# Tuning an antibody Fv against a NifU C-terminal domain

The starting design is an antibody Fv docked against helices of a NIF system FeS cluster assembly NifU C-terminal domain-containing protein from Actinomycetota. All structures and binding outcomes here are computed predictions, not assay measurements.

Target: MRTQVEETIEVIRPALQADGGDIILREVDETTGIVSVTLTGACGTCPASDQTLKAGIERIMRDRIDGITEVIAV

Starting design: VH: QVQLVQSGAEVKKPGSSVKVSCKASGGDWELSAFSWVRQAPGQGLEWMGGINLFLRTANYAQKFQGRVTITADESTSTAYMELSSLRSEDTAVYYCARGVHNSENPEENLVWGQGTMVTVSS VL: QSVLTQPPSVSGAPGQRVTISCTGGNSNIGAGKHVHWYQQLPGAAPKLLIYGVSKRLSGVPDRFSGSQSGTSASLAITGLQADDEADYYCQSTGFLSAIWFFGGGTQLTVL

This is the structural model for those sequences.
Amino acid sequence: MRTQVEETIEVIRPALQADGGDIILREVDETTGIVSVTLTGACGTCPASDQTLKAGIERIMRDRIDGITEVIAV
Amino acid sequence: QVQLVQSGAEVKKPGSSVKVSCKASGGDWELSAFSWVRQAPGQGLEWMGGINLFLRTANYAQKFQGRVTITADESTSTAYMELSSLRSEDTAVYYCARGVHNSENPEENLVWGQGTMVTVSS
Amino acid sequence: QSVLTQPPSVSGAPGQRVTISCTGGNSNIGAGKHVHWYQQLPGAAPKLLIYGVSKRLSGVPDRFSGSQSGTSASLAITGLQADDEADYYCQSTGFLSAIWFFGGGTQLTVL
């Protein structure tokens, strides 16, 4: 699970970096399927809400990784 | 490897609508964003709107709000732009552009279609 | 009205250096959104030259370079050649928002 989450984050990261932001993996709870990330930089000033961005990241992780239930921003 | 092929030129009457297609090949569809940009003869580039497939959001330039609709069809890998209530001032080349962010291949990160000439004449 | 401001024209002789400025504001360039640069030859679609401030695309010579600081960006072209005569556009993009800001374009004349 953790390796797949790391790989998926590297697929997502360039899109965030193009807007002046980044994503940092904080924790993968393999029991619950909850992934904790930090979103940094200009992403907090993007027109997209934090909820919209979180939903997009969560959808991609759940599509690519079995057992993922939620992505939370910490 | 990433290519965008747009539909052919169109001649339209004022008050009608036009729908331009943009077929994408290559790249990661779910991480794509599509933008539509036009250029009237002798003028600069004008952004009309875009759709982000990663976030499932669409945004439009205020000038075109209410007249433009941008959609995407995953089954055909095709984005569309429809502009209604056409006027002679809408005569332009219409471009689609796709962003797929992959830092390893910057050439694939921002690709443009060949353009579609739309002529609006009375 | 362009959100990004470019000079309407610049000129230089073969072999010279020219710089094309692109000035935005706090909501685009000043917010850290990267600037991209395009070359448009007469009758052609825009061609991406510089991606992500300073990354040259394949086939773009080293004499093209980009930079960005504060609310402004710059395209520098050294060793001017006749084939560099074109229109140049800057663009600041929010990929996540899919909102794009274009400069008004700069006409480069060689000699």

Numbering is sequential along each chain rather than by an antibody scheme. Binder residues are marked VH or VL.

In CDR-H1, VH D28 and E30 form salt bridges with target R64, and VH L31 rests on target I60. From CDR-H2, VH F54 lies across target L53, G56, I57 and I60. VH H101 and CDR-L3 cover the target's P14 to D19 stretch. Each step is compared with the parent, the best design so far.

## 1. VH H101Y and VL L96Y

VH H101 rests on target P14, A15 and A18. VL L96 touches target L16, D19 and L53, with a backbone hydrogen bond to D19.

The change is predicted to be neutral for binding, so the parent stays. VH Y101 keeps the same partners, while VL Y96 gains target A15 and retains the hydrogen bond. Both tyrosines seem to fit here without adding much.

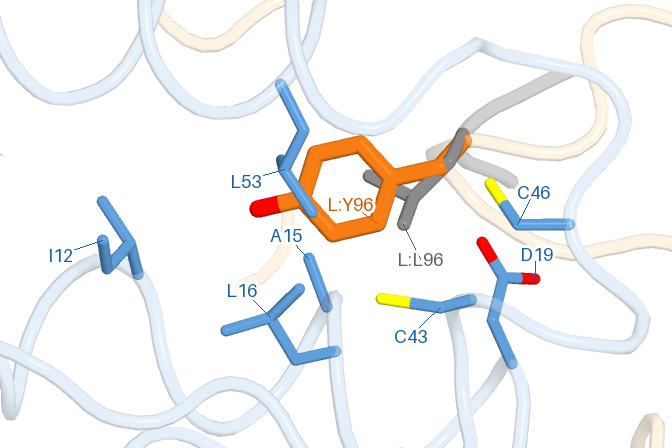
VL L96Y near target A15, L16, D19 and L53, with the old side chain gray, the new one orange and target residues blue. In every panel, a dashed line is a polar contact in that particular model; the discussion ignores those that don't recur across predictions.

## 2. VH R56L and VL F95H

VH R56 lies against target R59, pairing two positive charges. VL F95 touches target A15 and makes a backbone hydrogen bond to D19.

The swaps leave predicted binding about unchanged and are dropped. The pose shifts: VH L56 loses steady contact, and VL H95 only grazes target G41, A42 and T45. A new hydrogen bond from VH N52 to target D19 may help offset lost VH F54 packing and the broken VH E30 salt bridge.

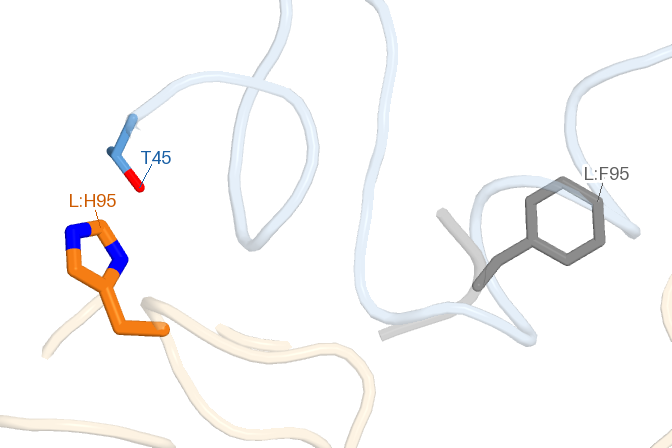
VL F95H with target T45, the old binder overlaid on the new pose.

## 3. VL G94L and F95H

VL G94 only brushes target D19, while VL F95 sits on target A15.

This variant has higher predicted affinity and becomes the parent. VL H95 spans target A15 and A18 and keeps the backbone bond to D19. VH L31, VH V100 and VL L96 gain packing, although VH H101 loses some. VL L94 itself scarcely reaches the target. Replacing flexible glycine may steady the loop, but neither swap can take sole credit.

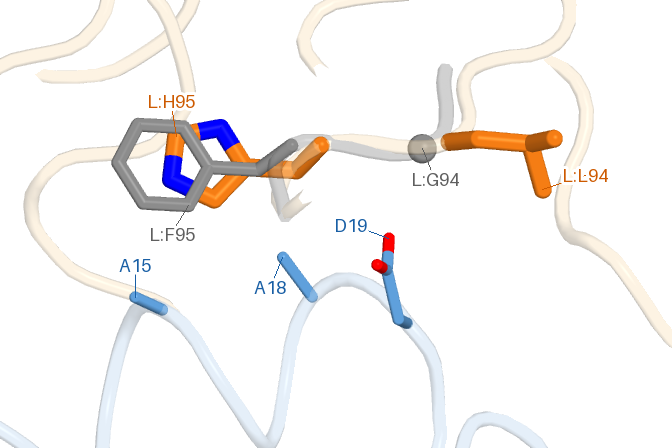
VL G94L and F95H beside target A15, A18 and D19.

## 4. VH P106G and VL L96Y

VH P106 has no lasting target contact. VL L96 now nestles among target A15, L16, D19 and L53.

The binder bearing these swaps underperforms the parent in the prediction and is set aside. VH G106 also stays clear, but VL Y96 retains only target A15 and loses the D19 hydrogen bond. Tyrosine may be too bulky for the revised CDR-L3.

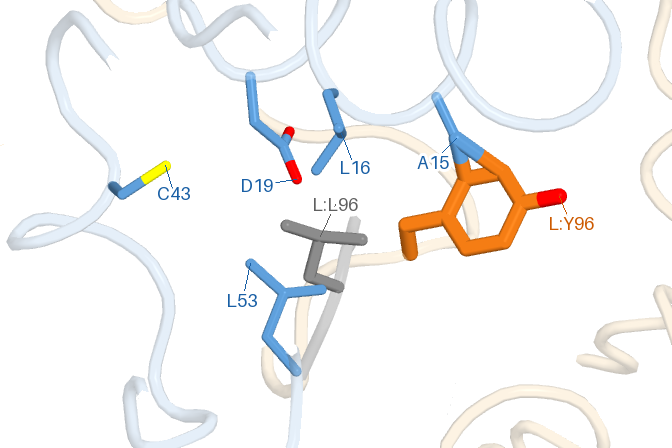
VL L96Y near target A15, L16, D19 and L53.

## 5. VH R56L and VL L96Y

VH R56 still lies on target R59, and VL L96 holds its backbone bond to target D19.

Should these swaps be adopted, the target is expected to be held more weakly, so the parent stands. VH L56 stays on target R59. VL Y96 reaches target L16, C46 and L53 but loses the D19 bond, and VL H95 leaves target A15. A disturbed CDR-L3 is again the likely cost.

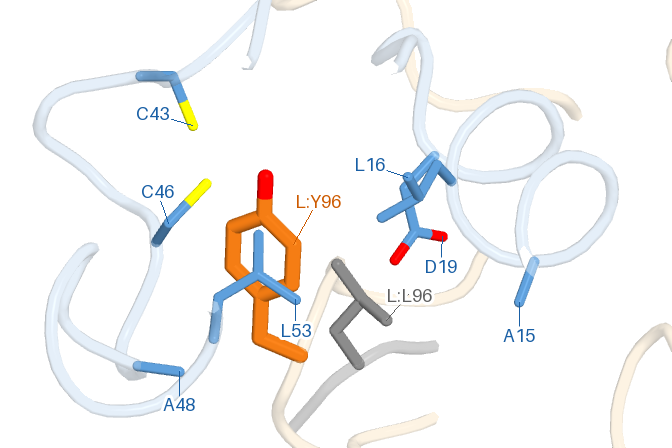
VL L96Y among target L16, D19, C46 and L53.

## 6. VH L53F and H101Y

VH L53 makes a backbone hydrogen bond to target R59, while VH H101 grazes target P14.

The change hurts predicted binding and is discarded. VH Y101 takes over target A18 from VH V100, and VH F53 loses the hydrogen bond. Because VH H101Y was tolerated in step 1, the phenylalanine is the likelier cause, perhaps by displacing the backbone.

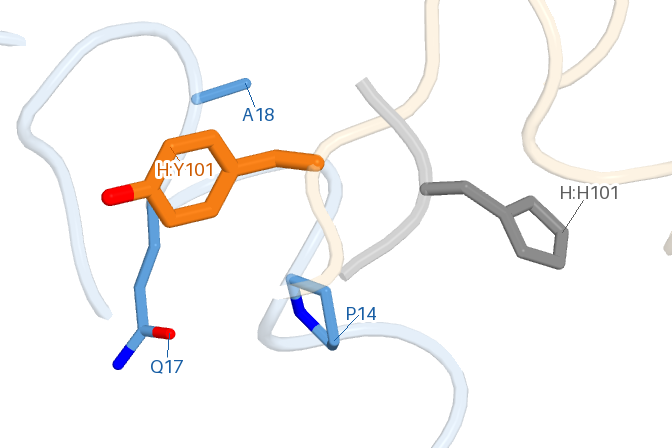
VH H101Y near target P14, Q17 and A18.

## 7. VH E30D and A33T

VH E30 touches target I60, close to the like-charged D63. VH A33 makes no steady contact.

The swaps leave modelled binding essentially unchanged, and neither is kept. VH D30 adds a salt bridge to target R64 but remains near D63, so repulsion may blunt the gain. VH T33 finds no partner.

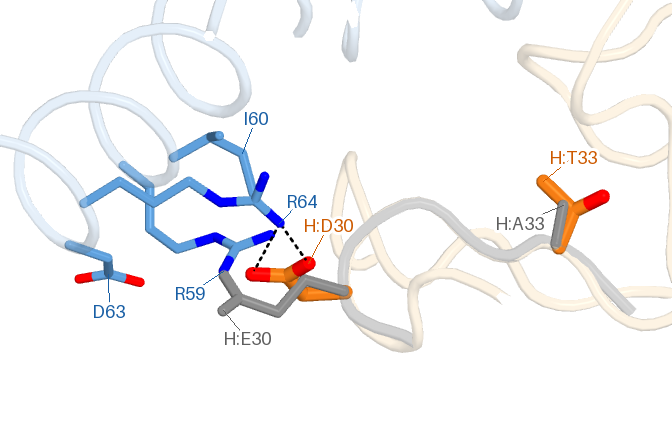
VH E30D and A33T with target R59, I60, D63 and R64.

## 8. VH E30D, VH L31I and VL L96R

VH E30 and L31 both touch target I60, with VH L31 also on target V11. VL L96 contacts target A15, L16, D19 and L53.

Predicted affinity falls, and the parent remains. VH D30 bridges to target R64, and VH I31 keeps both partners. VL R96 forms a salt bridge with target D50 but gives up A15 and L16. An exposed ion pair may be poor compensation for nonpolar packing.

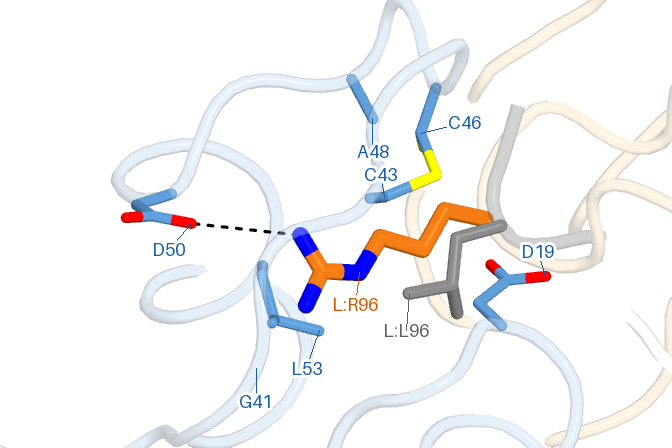
VL L96R near target D19, D50 and L53.

## 9. VH L55T and VL T93N

VH L55 rests on target T52 and L53. VL T93 lightly touches target D19.

This binder is predicted to outperform the parent and replaces it. VH T55 keeps only target T52, and VL N93 remains peripheral. These contacts do not explain the gain, though a small polar side chain may suit the edge of the interface.

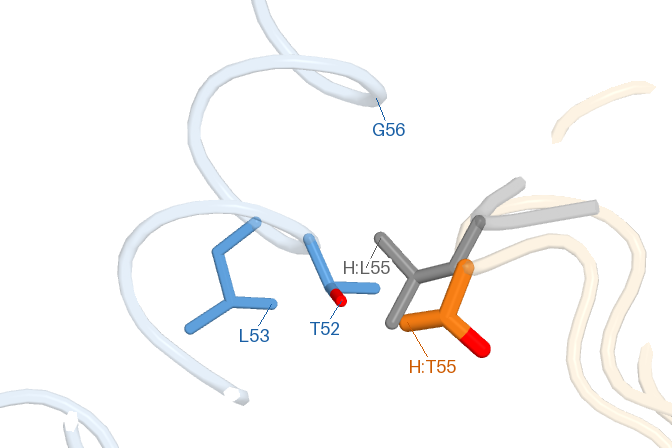
VH L55T beside target T52, L53 and G56.

## 10. VH H101Y and S103R

VH H101 and S103 both skim target P14, and VH S103 also brushes target Q17.

With these swaps, the target is expected to be held about equally tightly, so they are not adopted. VH Y101 settles on target A18 and VH R103 on target P14. Extra contact from CDR-H3 appears to buy little.

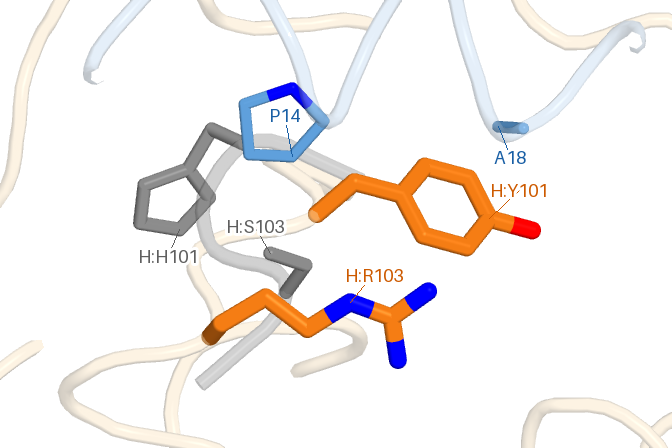
VH H101Y and S103R near target P14 and A18, the old binder overlaid on the new pose.

## 11. VH S103R, VL K33P and VL L96Y

VH S103 skims target P14 and Q17, VL K33 has no steady partner, and VL L96 sits against target A15, L16, D19 and L53.

The change greatly hurts predicted binding and is rejected. No reliable pose emerges, so contacts cannot explain the loss. Proline could distort CDR-L1, and the tyrosine is already suspect.

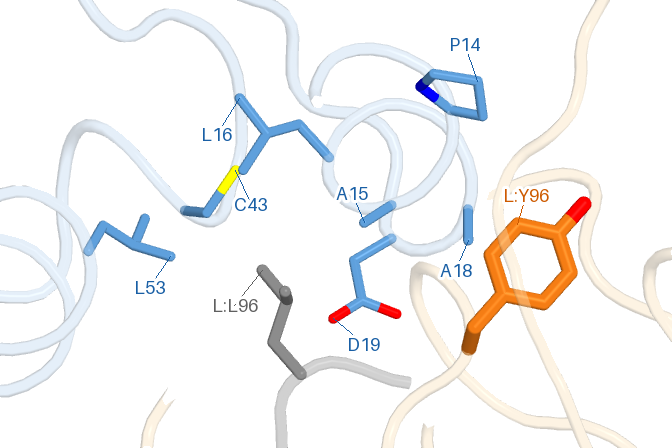
VL L96Y near target A15, L16, D19 and L53, the variant overlaid on the parent's pose.

## 12. VH E30D and VL L96Y

VH E30 touches target I60 near D63, and VL L96 ties CDR-L3 to target D19.

The pair sharply weakens predicted binding and is dropped. VH D30 leaves target I60 but stays near D63. VL Y96 loses all steady contact, and VL H95 leaves target A18. Since VH E30D was tolerated in step 7, the tyrosine probably does more harm.

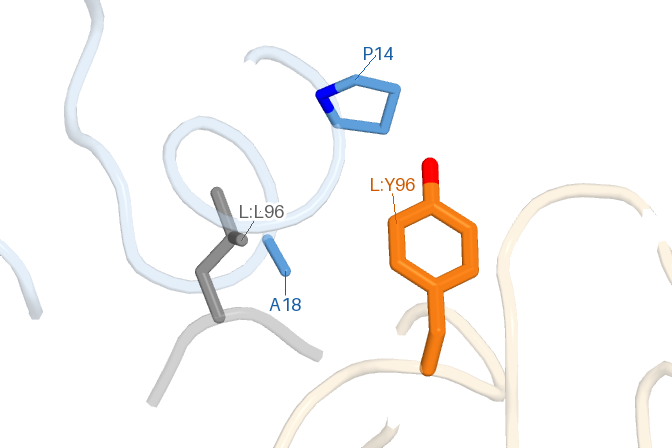
VL L96Y with target P14 and A18, the old binder overlaid on the new pose.

## 13. VH S103R and VL L96Y

VH S103 is barely in reach of target P14 and Q17, whereas VL L96 has its four target partners.

Computed affinity is far below that of the parent, which is retained. The pose is too uncertain to read contacts from. The proline of step 11 is thus not needed for such a drop, and the tolerance of VH S103R in step 10 points toward VL L96Y.

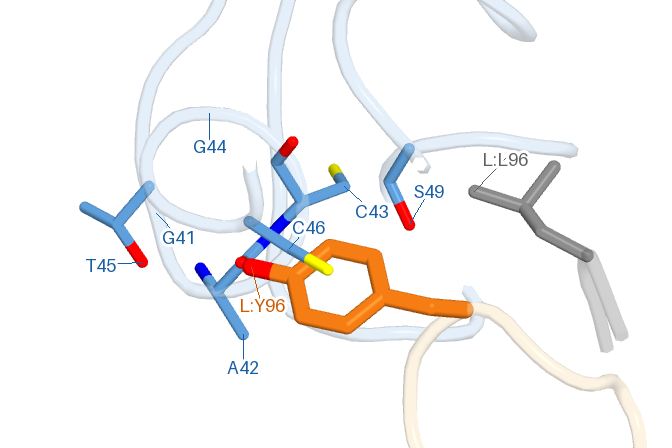
VL L96Y near target G41 to C46, the variant overlaid on the parent's pose.

## 14. VH E30D, R56L and P106G

VH E30 sits on target I60 near D63, VH R56 crowds target R59, and VH P106 has no steady contact.

The binder bearing all three outperforms the parent in the prediction and is carried forward. VH D30 bridges to both target R59 and R64, and VH L56 rests on R59 without repelling it. VH G106 stays clear, while VH L31, VH T55 and VL L96 each shed a contact. Removing the binder's arginine may free target R59 to pair with the aspartate, though no swap is isolated.

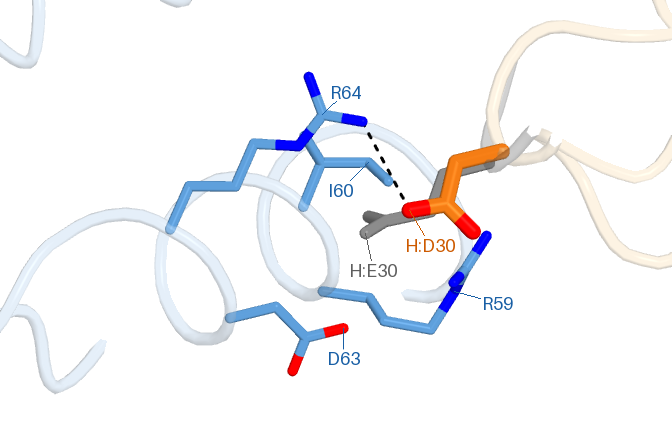
VH E30D among target R59, I60, D63 and R64.

## 15. VL N93D and L96N

VL N93 grazes target D19. VL L96 touches target A15 and D19, with its backbone bond to D19.

Should these be adopted, the target is predicted to be held far more weakly, so the parent stays. The pose shifts, VL D93 loses contact, and VL K33 loses a hydrogen bond to the target D19 backbone. VL N96 adds hydrogen bonds to target A15 and D19. These may not repay the cost of burying an amide, and the new aspartate may repel target D19.

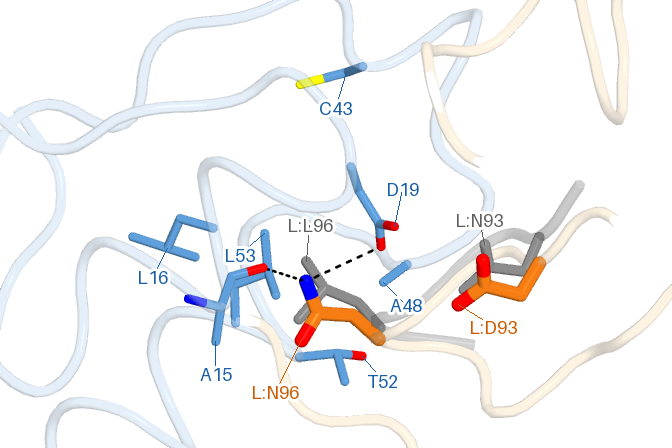
VL N93D and L96N near target A15, L16, D19 and L53.

## The resulting design

The best design comes from step 14, with a confidently modelled interface and far better predicted binding than the start. It carries VH E30D, L55T, R56L and P106G, plus VL T93N, G94L and F95H.

Best design: VH: QVQLVQSGAEVKKPGSSVKVSCKASGGDWDLSAFSWVRQAPGQGLEWMGGINLFTLTANYAQKFQGRVTITADESTSTAYMELSSLRSEDTAVYYCARGVHNSENGEENLVWGQGTMVTVSS VL: QSVLTQPPSVSGAPGQRVTISCTGGNSNIGAGKHVHWYQQLPGAAPKLLIYGVSKRLSGVPDRFSGSQSGTSASLAITGLQADDEADYYCQSNLHLSAIWFFGGGTQLTVL

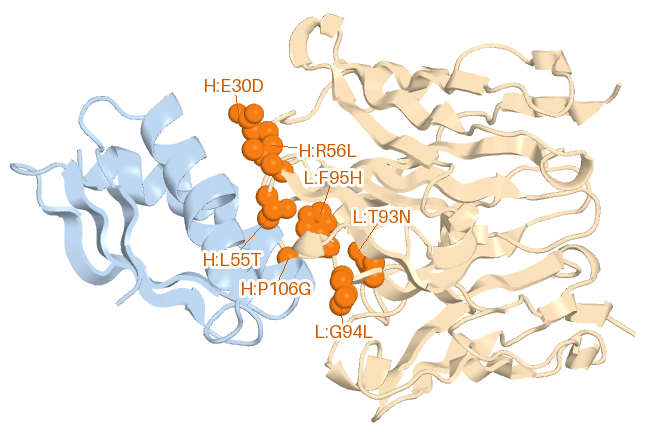
The whole complex, with the target pale blue, the binder pale orange and side chains changed from the start as orange spheres.

## What this target wants

The predictions favor acidic side chains at VH 28 and 30 facing target R59 and R64, together with an uncharged residue at VH 56. Aromatic VH F54 covers target I12, A15, G56, I57 and I60, and nonpolar VH L31 meets target V11. Both VH L53 and F54 make backbone hydrogen bonds to target R59, while small polar VH T55 and T57 bond to target Q51.

At target A15 to D19, the predictions favor histidine at VL 95 alongside leucines at VL 94 and 96, preserving the backbone bonds from VL 95 and 96 to D19. They disfavor tyrosine, arginine and asparagine at VL 96 in this loop, and phenylalanine at VH 53, although each was tried only with other swaps. Larger side chains at VH 101 and 103 add contact without a predicted benefit.